# Mutations in a minibinder against a Corynebacterium DUF306 protein

The starting design was a helical minibinder of 63 residues, set against the strands and loops of a DUF306 domain-containing protein from Corynebacterium. All structures and binding effects were computed, not measured.

Target sequence: MARALYALATAAALTLSACGAKEDIWQVTAVYTDPSVPGDLPADAHGSANFSLSGSTVHGTTPCALVTAQVTLEDEQVSIDSVDMRPRSGVDCTGGRLHTHEQLASLLEPGLLFDVNVHPNSRLSLVKVDPDVVDTPIITLRKL

Starting design: HPSRDFRILVRDLRRIRQQLGREERKRFRRLIYRLLGRRLNEDERDYLYRKFGNPDYYRRFDQ

Folding the sequences together gives this model.
Amino acid sequence: MARALYALATAAALTLSACGAKEDIWQVTAVYTDPSVPGDLPADAHGSANFSLSGSTVHGTTPCALVTAQVTLEDEQVSIDSVDMRPRSGVDCTGGRLHTHEQLASLLEPGLLFDVNVHPNSRLSLVKVDPDVVDTPIITLRKL
Amino acid sequence: HPSRDFRILVRDLRRIRQQLGREERKRFRRLIYRLLGRRLNEDERDYLYRKFGNPDYYRRFDQ
Repeated sequence: MARALYALATAAALTLSACGAKEDIWQVTAVYTDPSVPGDLPADAHGSANFSLSGSTVHGTTPCALVTAQVTLEDEQVSIDSVDMRPRSGVDCTGGRLHTHEQLASLLEPGLLFDVNVHPNSRLSLVKVDPDVVDTPIITLRKL
Repeated sequence: HPSRDFRILVRDLRRIRQQLGREERKRFRRLIYRLLGRRLNEDERDYLYRKFGNPDYYRRFDQ
């Protein structure tokens, strides 16, 4: 009796932990910064950049950093008001992880503005607004 | 990989879109894809979708 109740409570706790990601989480699928290079993430960076939005606050990670940002969403555009980045503990910030981190860090800066394009299958693209530049950077994401 | 001329066209379309109101942006995107749709190869279509948005799917991000 008591062992069965502990097993049910443990299973319930694990279920609640699995359901703890109630807010939408957006995984970065590609970053385009050089028009001559494919935007796909390196294999070692895959799945390591994720972001969520709660109110006007973005929380997330790059492959190498924890990110908190204040953003403004209006008229299918998002602007970055402020950014705090702190190193992630316990990660090897080299190779593809470092590369992807540096791309994202260059795009997560105060004052930058992005067009938000919504696509089928719960996907987004964020296109940097820079009217004099032909190939502006792009971040693509999918909802987990 | 689309040509530079095509990429410049897309930049110019995005400039025009930025001058439009929300409802005008929807009509403008549908018009552009109606005019270009049969002329786009796969690379051009993928590029346009990334930069300009999908013509058959429109949602506000904050909704």

The binder's first helix presented Arg7, Arg14 and Arg15 to the target's Asp135, Asp115 and Asp132, respectively. On its third helix, Arg50 rested against target Tyr32 and Lys51 against target Ile138, while Tyr57 in the fourth covered target Val118, His119 and Pro120. This design was the initial template, meaning the best so far, to which mutations were applied.

## Glutamine in place of Arg14

Glutamine in place of Arg14 left predicted binding about the same. This first-helix position lost its salt bridge to target Asp115, but binder Gln18 gained hydrogen bonds to target Asp115 and Gln77, which may have compensated. The template was kept.

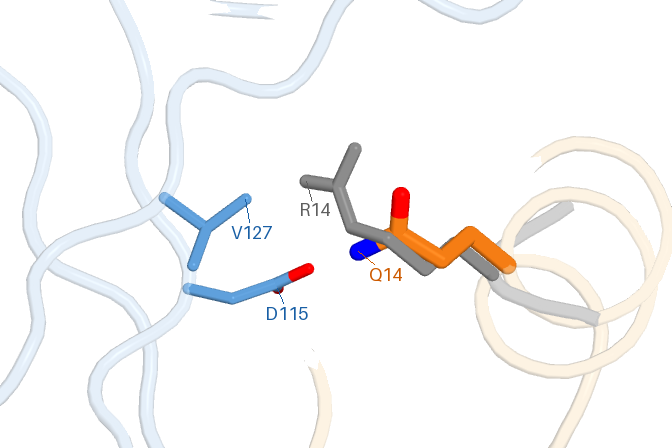
Glutamine (orange) in place of Arg14 (gray, overlaid from the old binder), with target Asp115 and Val127 in blue. Here and below, any dashes link polar atoms that lie close in one sampled model; the text follows the consensus of the predictions, so the two can differ.

## Isoleucine in place of Gln18

With isoleucine in place of Gln18, the design was about as likely to bind, by the model, and was not adopted. Both side chains only grazed the target near its Val129, so the added hydrophobic surface probably had little to bury against.

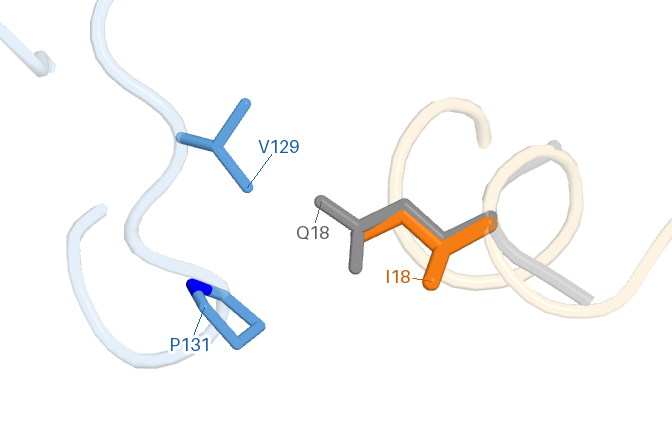
Isoleucine in place of Gln18, with target Val129 and Pro131.

## Mutations at Arg4, Arg11, Arg15 and Arg59

Glutamate in place of Arg4, threonine in place of Arg11, lysine in place of Arg15 and alanine in place of Arg59 were together expected to hurt. The model could not place this binder reliably. In the template, which stayed, Arg11 lay against target Val133 and Val134, and Arg15 paired with target Asp132. Losing positive charge beside an acidic loop may have mattered, but no single mutation could be blamed.

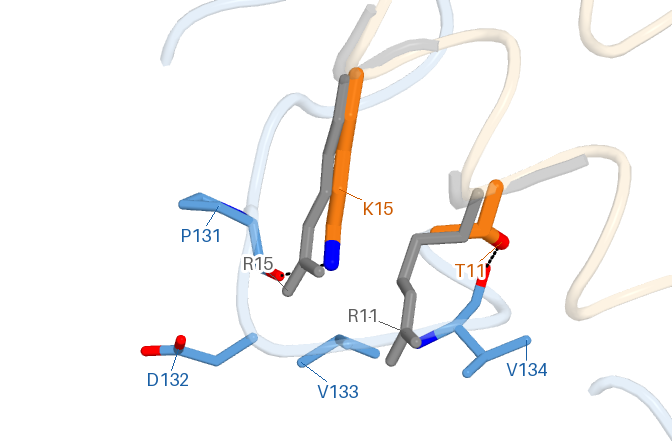
Threonine in place of Arg11 and lysine in place of Arg15, with target Pro131 through Val134.

## Arginine in place of Lys51

Arginine in place of Lys51 made the design far more likely to bind, by the model, and it became the template. At the end of the third helix, arginine kept lysine's backbone hydrogen bond to target Asn117 and its contact with target Ile138, but lost the hydrogen bonds to target Thr136. Binder Arg14 gained a hydrogen bond to the backbone of target Lys128, and binder Arg50 reached target Ile138. These modest changes did not explain so large a gain, though arginine's broad, flat guanidinium group may suit this surface better.

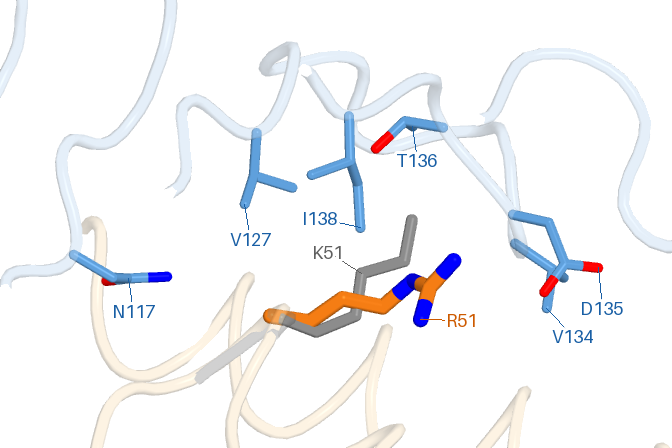
Arginine in place of Lys51, with target Asn117, Val127, Thr136 and Ile138.

## Mutations at Arg4, Arg51, Phe52 and Gly53

A design with tyrosine in place of Arg4, methionine in place of Arg51, valine in place of Phe52 and isoleucine in place of Gly53 was far less likely to bind, by the model, and was dropped. Its position on the target was uncertain. Removing Arg51 from beside target Ile138, or crowding the binder loop near target Asn117, could each have contributed.

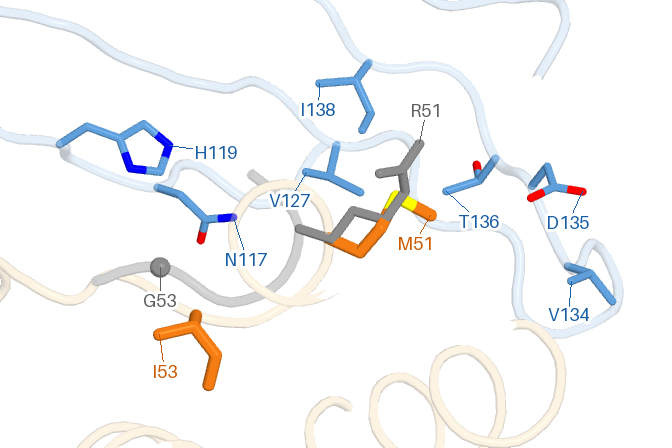
Methionine in place of Arg51 and isoleucine in place of Gly53, with target Asn117, His119 and Ile138.

## Isoleucine in place of Lys26

Isoleucine in place of Lys26 was expected neither to help nor to hurt. Neither residue at this second-helix position touched the target consistently, and the template stood.

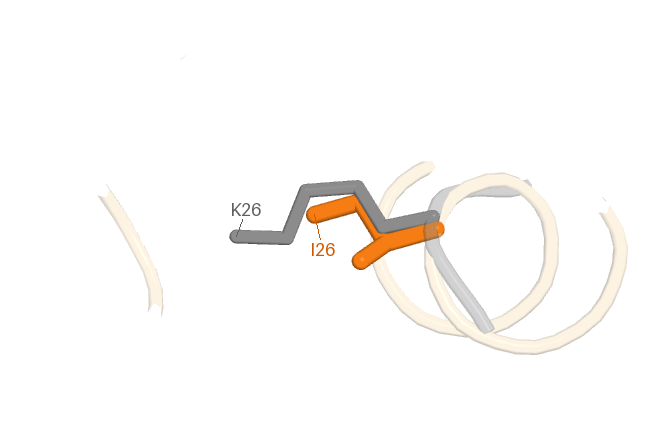
Isoleucine in place of Lys26, with no target residue near enough to show.

## Alanine in place of Tyr57

Alanine in place of Tyr57 was expected to help, and it joined Arg51 in the template. Despite its small size, alanine still met target Val118, His119 and Pro120. Binder Asn54 gained a backbone-to-backbone hydrogen bond with target Val118, suggesting that removing the ring let the chains approach more closely. Binder Arg29 also paired with target Glu76 and binder Arg51 reached target Val127, while binder Phe61 lost its packing.

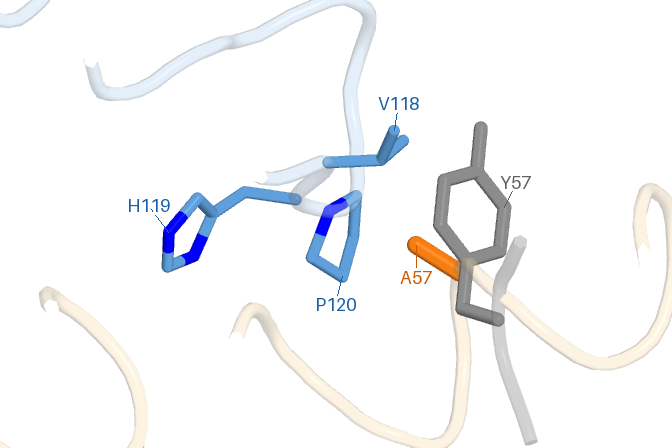
Alanine in place of Tyr57, with target Val118, His119 and Pro120.

## Serine in place of Gly53

By the model, serine in place of Gly53 made binding less likely. Glycine, in the loop after the third helix, had only brushed the target, whereas serine pressed against target Asn117 and bonded to it through the backbone. However, binder Asn54 lost its bond to target Val118 and its contact with target His119, perhaps a poor exchange. The template kept glycine.

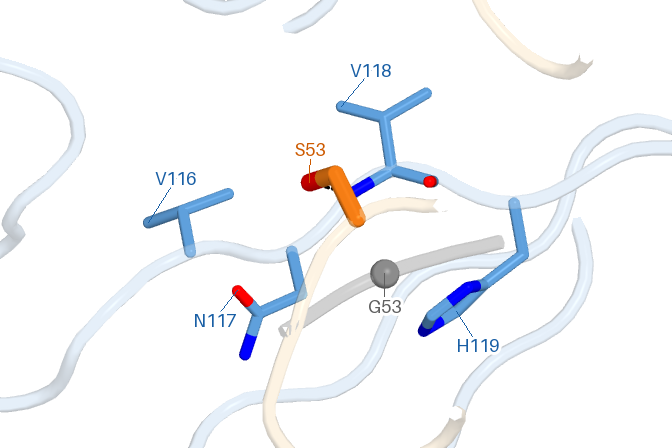
Serine in place of Gly53, with target Val116 through His119.

## Mutations at His1, Arg50, Gly53 and Asn54

Methionine in place of His1, leucine in place of Arg50, serine in place of Gly53 and serine in place of Asn54 together gave a design more likely to bind, by the model. All were carried into the template.

Binder Met1 settled against target Pro35. Binder Leu50 covered target Tyr32 and Ile138 as arginine had, but without bringing a charge to that largely nonpolar patch. In the binder's loop, Ser53 and Ser54 both hydrogen-bonded to the backbone of target Val118, and Ser54 also bonded to target His119. Serine at 53 had been unfavorable alone, but here the neighboring backbone bond survived. Its effect may have depended on context, or the other mutations may have outweighed it.

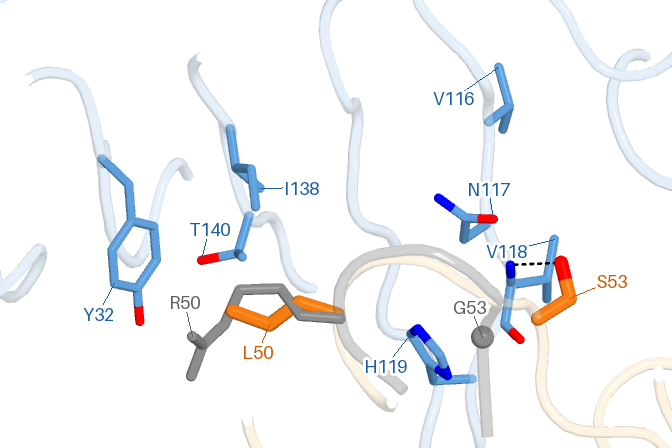
Leucine in place of Arg50 and serine in place of Gly53, with target Tyr32, Asn117, Val118 and Ile138.

## Valine in place of Tyr47

Valine in place of Tyr47 was expected to hurt and was not kept. From the third helix, tyrosine had both leaned on and hydrogen-bonded to target Asp135. Valine, shorter and without a hydroxyl, made no lasting contact. Binder Arg51 shifted from target Val127 toward that aspartate, apparently without making up the loss.

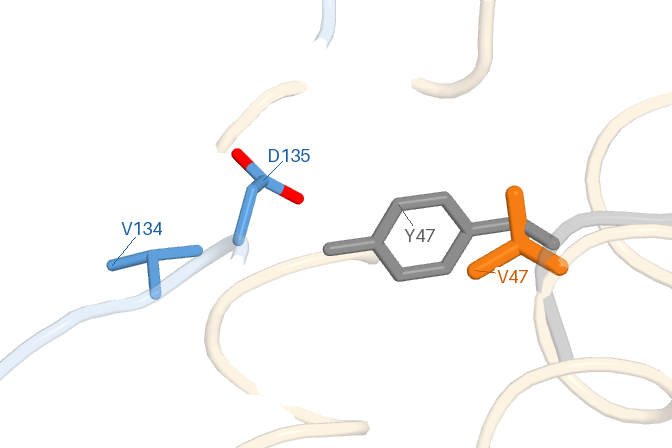
Valine in place of Tyr47, with target Val134 and Asp135.

## Lysine in place of Arg51

Restoring lysine in place of Arg51 left the design far less likely to bind, by the model, so the template retained arginine. Lysine touched target Ile138 and formed a backbone bond to target Asn117, but no longer covered target Val127. Binder Tyr47 also lost its packing against target Asp135. Since both side chains are positive, arginine's advantage probably came from reach and shape.

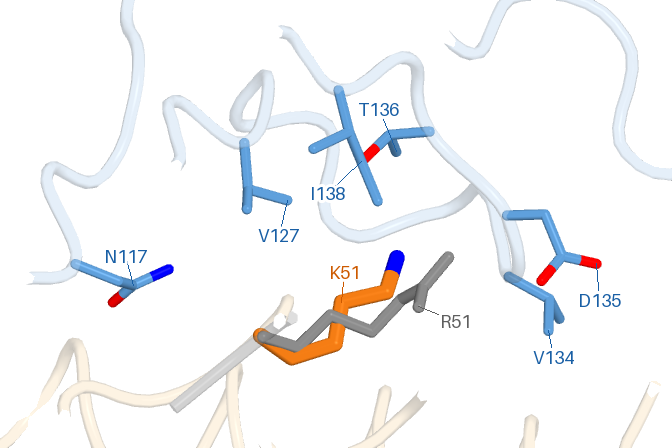
Lysine in place of Arg51, with target Asn117, Val127, Asp135 and Ile138.

## Phenylalanine in place of Arg7

Phenylalanine in place of Arg7 was expected to hurt severely and was discarded. No dependable binding arrangement emerged. Arginine had formed a salt bridge with target Asp135, which a nonpolar ring cannot do, suggesting that this pair helped anchor the first helix.

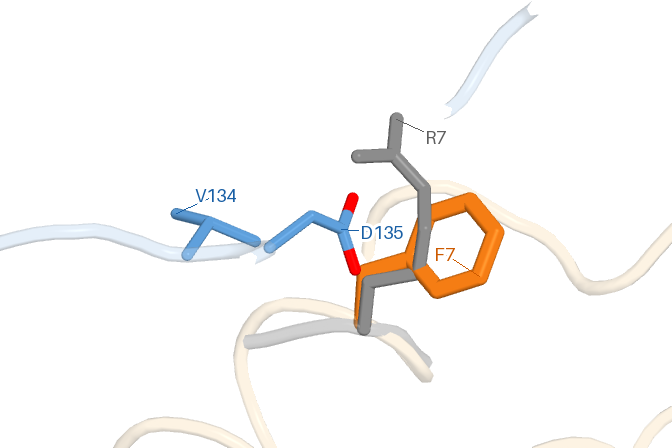
Phenylalanine in place of Arg7, with target Val134 and Asp135.

## Mutations at Arg11, Leu50, Ala57 and Phe61

With leucine in place of Arg11, phenylalanine in place of Leu50, and leucine in place of both Ala57 and Phe61, binding was far less likely, by the model. Binder Leu11 spread onto target Pro131 and Val133, but binder Phe50 left target Tyr32 and Ile138 for target His119. Binder Leu57 lost the contacts alanine had made, and position 61 remained disengaged. Extra bulk at 50 or 57 was a plausible cause, though neither was isolated. The template was unchanged.

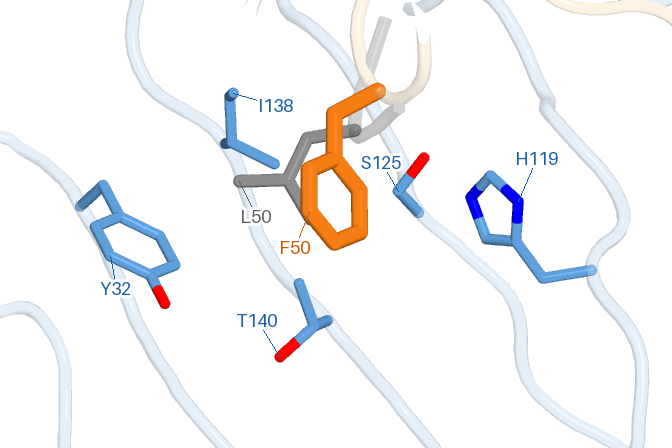
Phenylalanine in place of Leu50, with target Tyr32, His119 and Ile138.

## Isoleucine in place of Lys26, revisited

On the current template, isoleucine in place of Lys26 again made little predicted difference and was left out. The position still had no stable contact with the target.

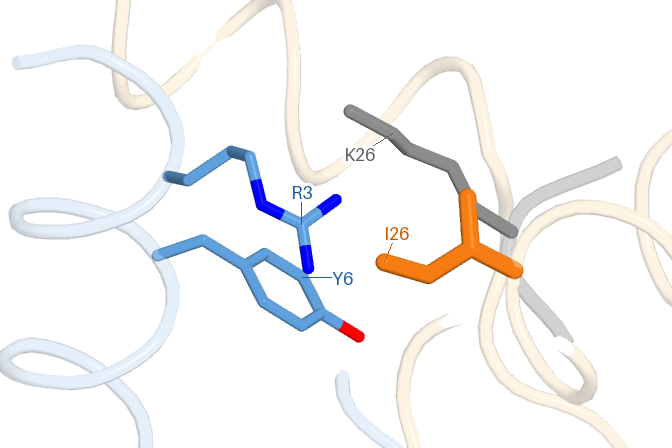
Isoleucine in place of Lys26, with target Arg3 and Tyr6.

## Mutations at Ile8, Arg22, Tyr49 and Ser53

Leucine in place of both Ile8 and Arg22, asparagine in place of Tyr49 and valine in place of Ser53 were jointly expected to hurt greatly, and the template stayed. The binder shifted on the target. Its Leu8 and Leu22 met target Val134 and Glu76, respectively, but its Asn49 and Val53 only skimmed target Asn117 and His119, and its Ser54 lost the backbone bond to target Val118. Loosening from this strand probably outweighed the new packing, whichever mutations caused it.

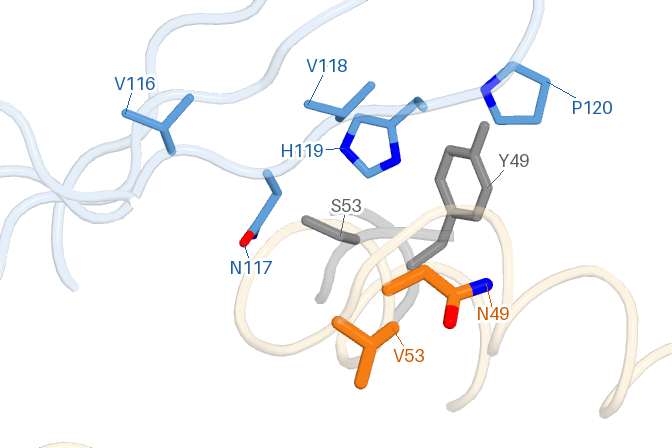
Valine in place of Ser53 and asparagine in place of Tyr49, with target Val116 through Pro120.

## Aspartate in place of Glu23

Aspartate in place of Glu23 was roughly neutral, by the model, and was not adopted. It preserved the charge at a second-helix position where neither residue engaged the target steadily.

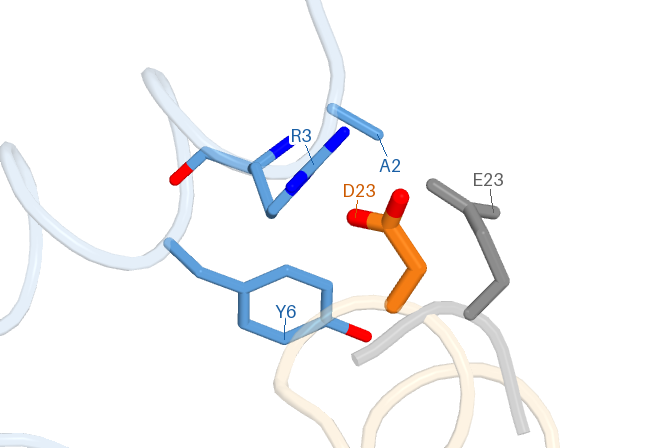
Aspartate in place of Glu23, with target Ala2, Arg3 and Tyr6.

## The final design and what the target favored

The best design carried Met1, Leu50, Arg51, Ser53, Ser54 and Ala57. By the model, it was far more likely to bind than the starting design, and its interface was predicted with confidence.

Final design: MPSRDFRILVRDLRRIRQQLGREERKRFRRLIYRLLGRRLNEDERDYLYLRFSSPDAYRRFDQ

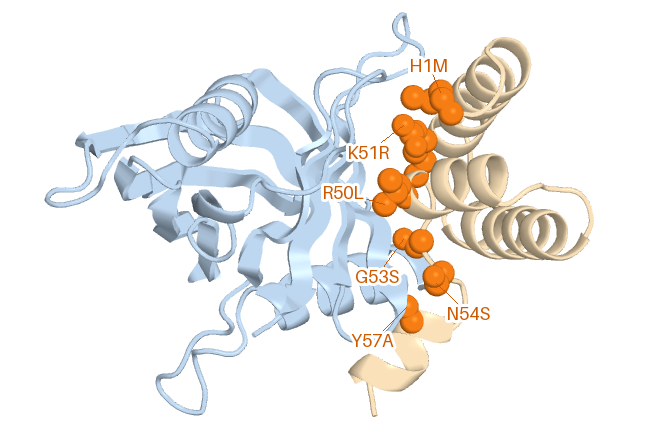
The final complex, with the target pale blue, the binder pale orange and the mutated side chains as orange spheres.

The predictions favored positive side chains facing the target's acidic residues. Binder Arg7 paired with target Asp135, binder Arg15 with target Asp132, binder Arg14 and Arg17 with target Asp115, and binder Arg25 and Arg29 with target Glu76. These did not appear equally important: Arg14 tolerated glutamine in the starting design, whereas phenylalanine at 7 was very costly. The clearest preference was for arginine over lysine at binder position 51, against target Val127 and Ile138. Tyrosine was also preferred to valine at 47, where it reached target Asp135.

Along the target strand from Asn117 to Pro120, the predictions favored alanine at binder position 57 and a loop that kept its backbone bond to target Val118. Serines at 53 and 54, leucine at 50 and methionine at 1 were supported only as a group. The predictions argued against combinations that stripped arginines from the first helix or put bulkier hydrophobic residues at 53 or 57, and they showed no gain from the mutations tried at binder positions 18, 23 and 26.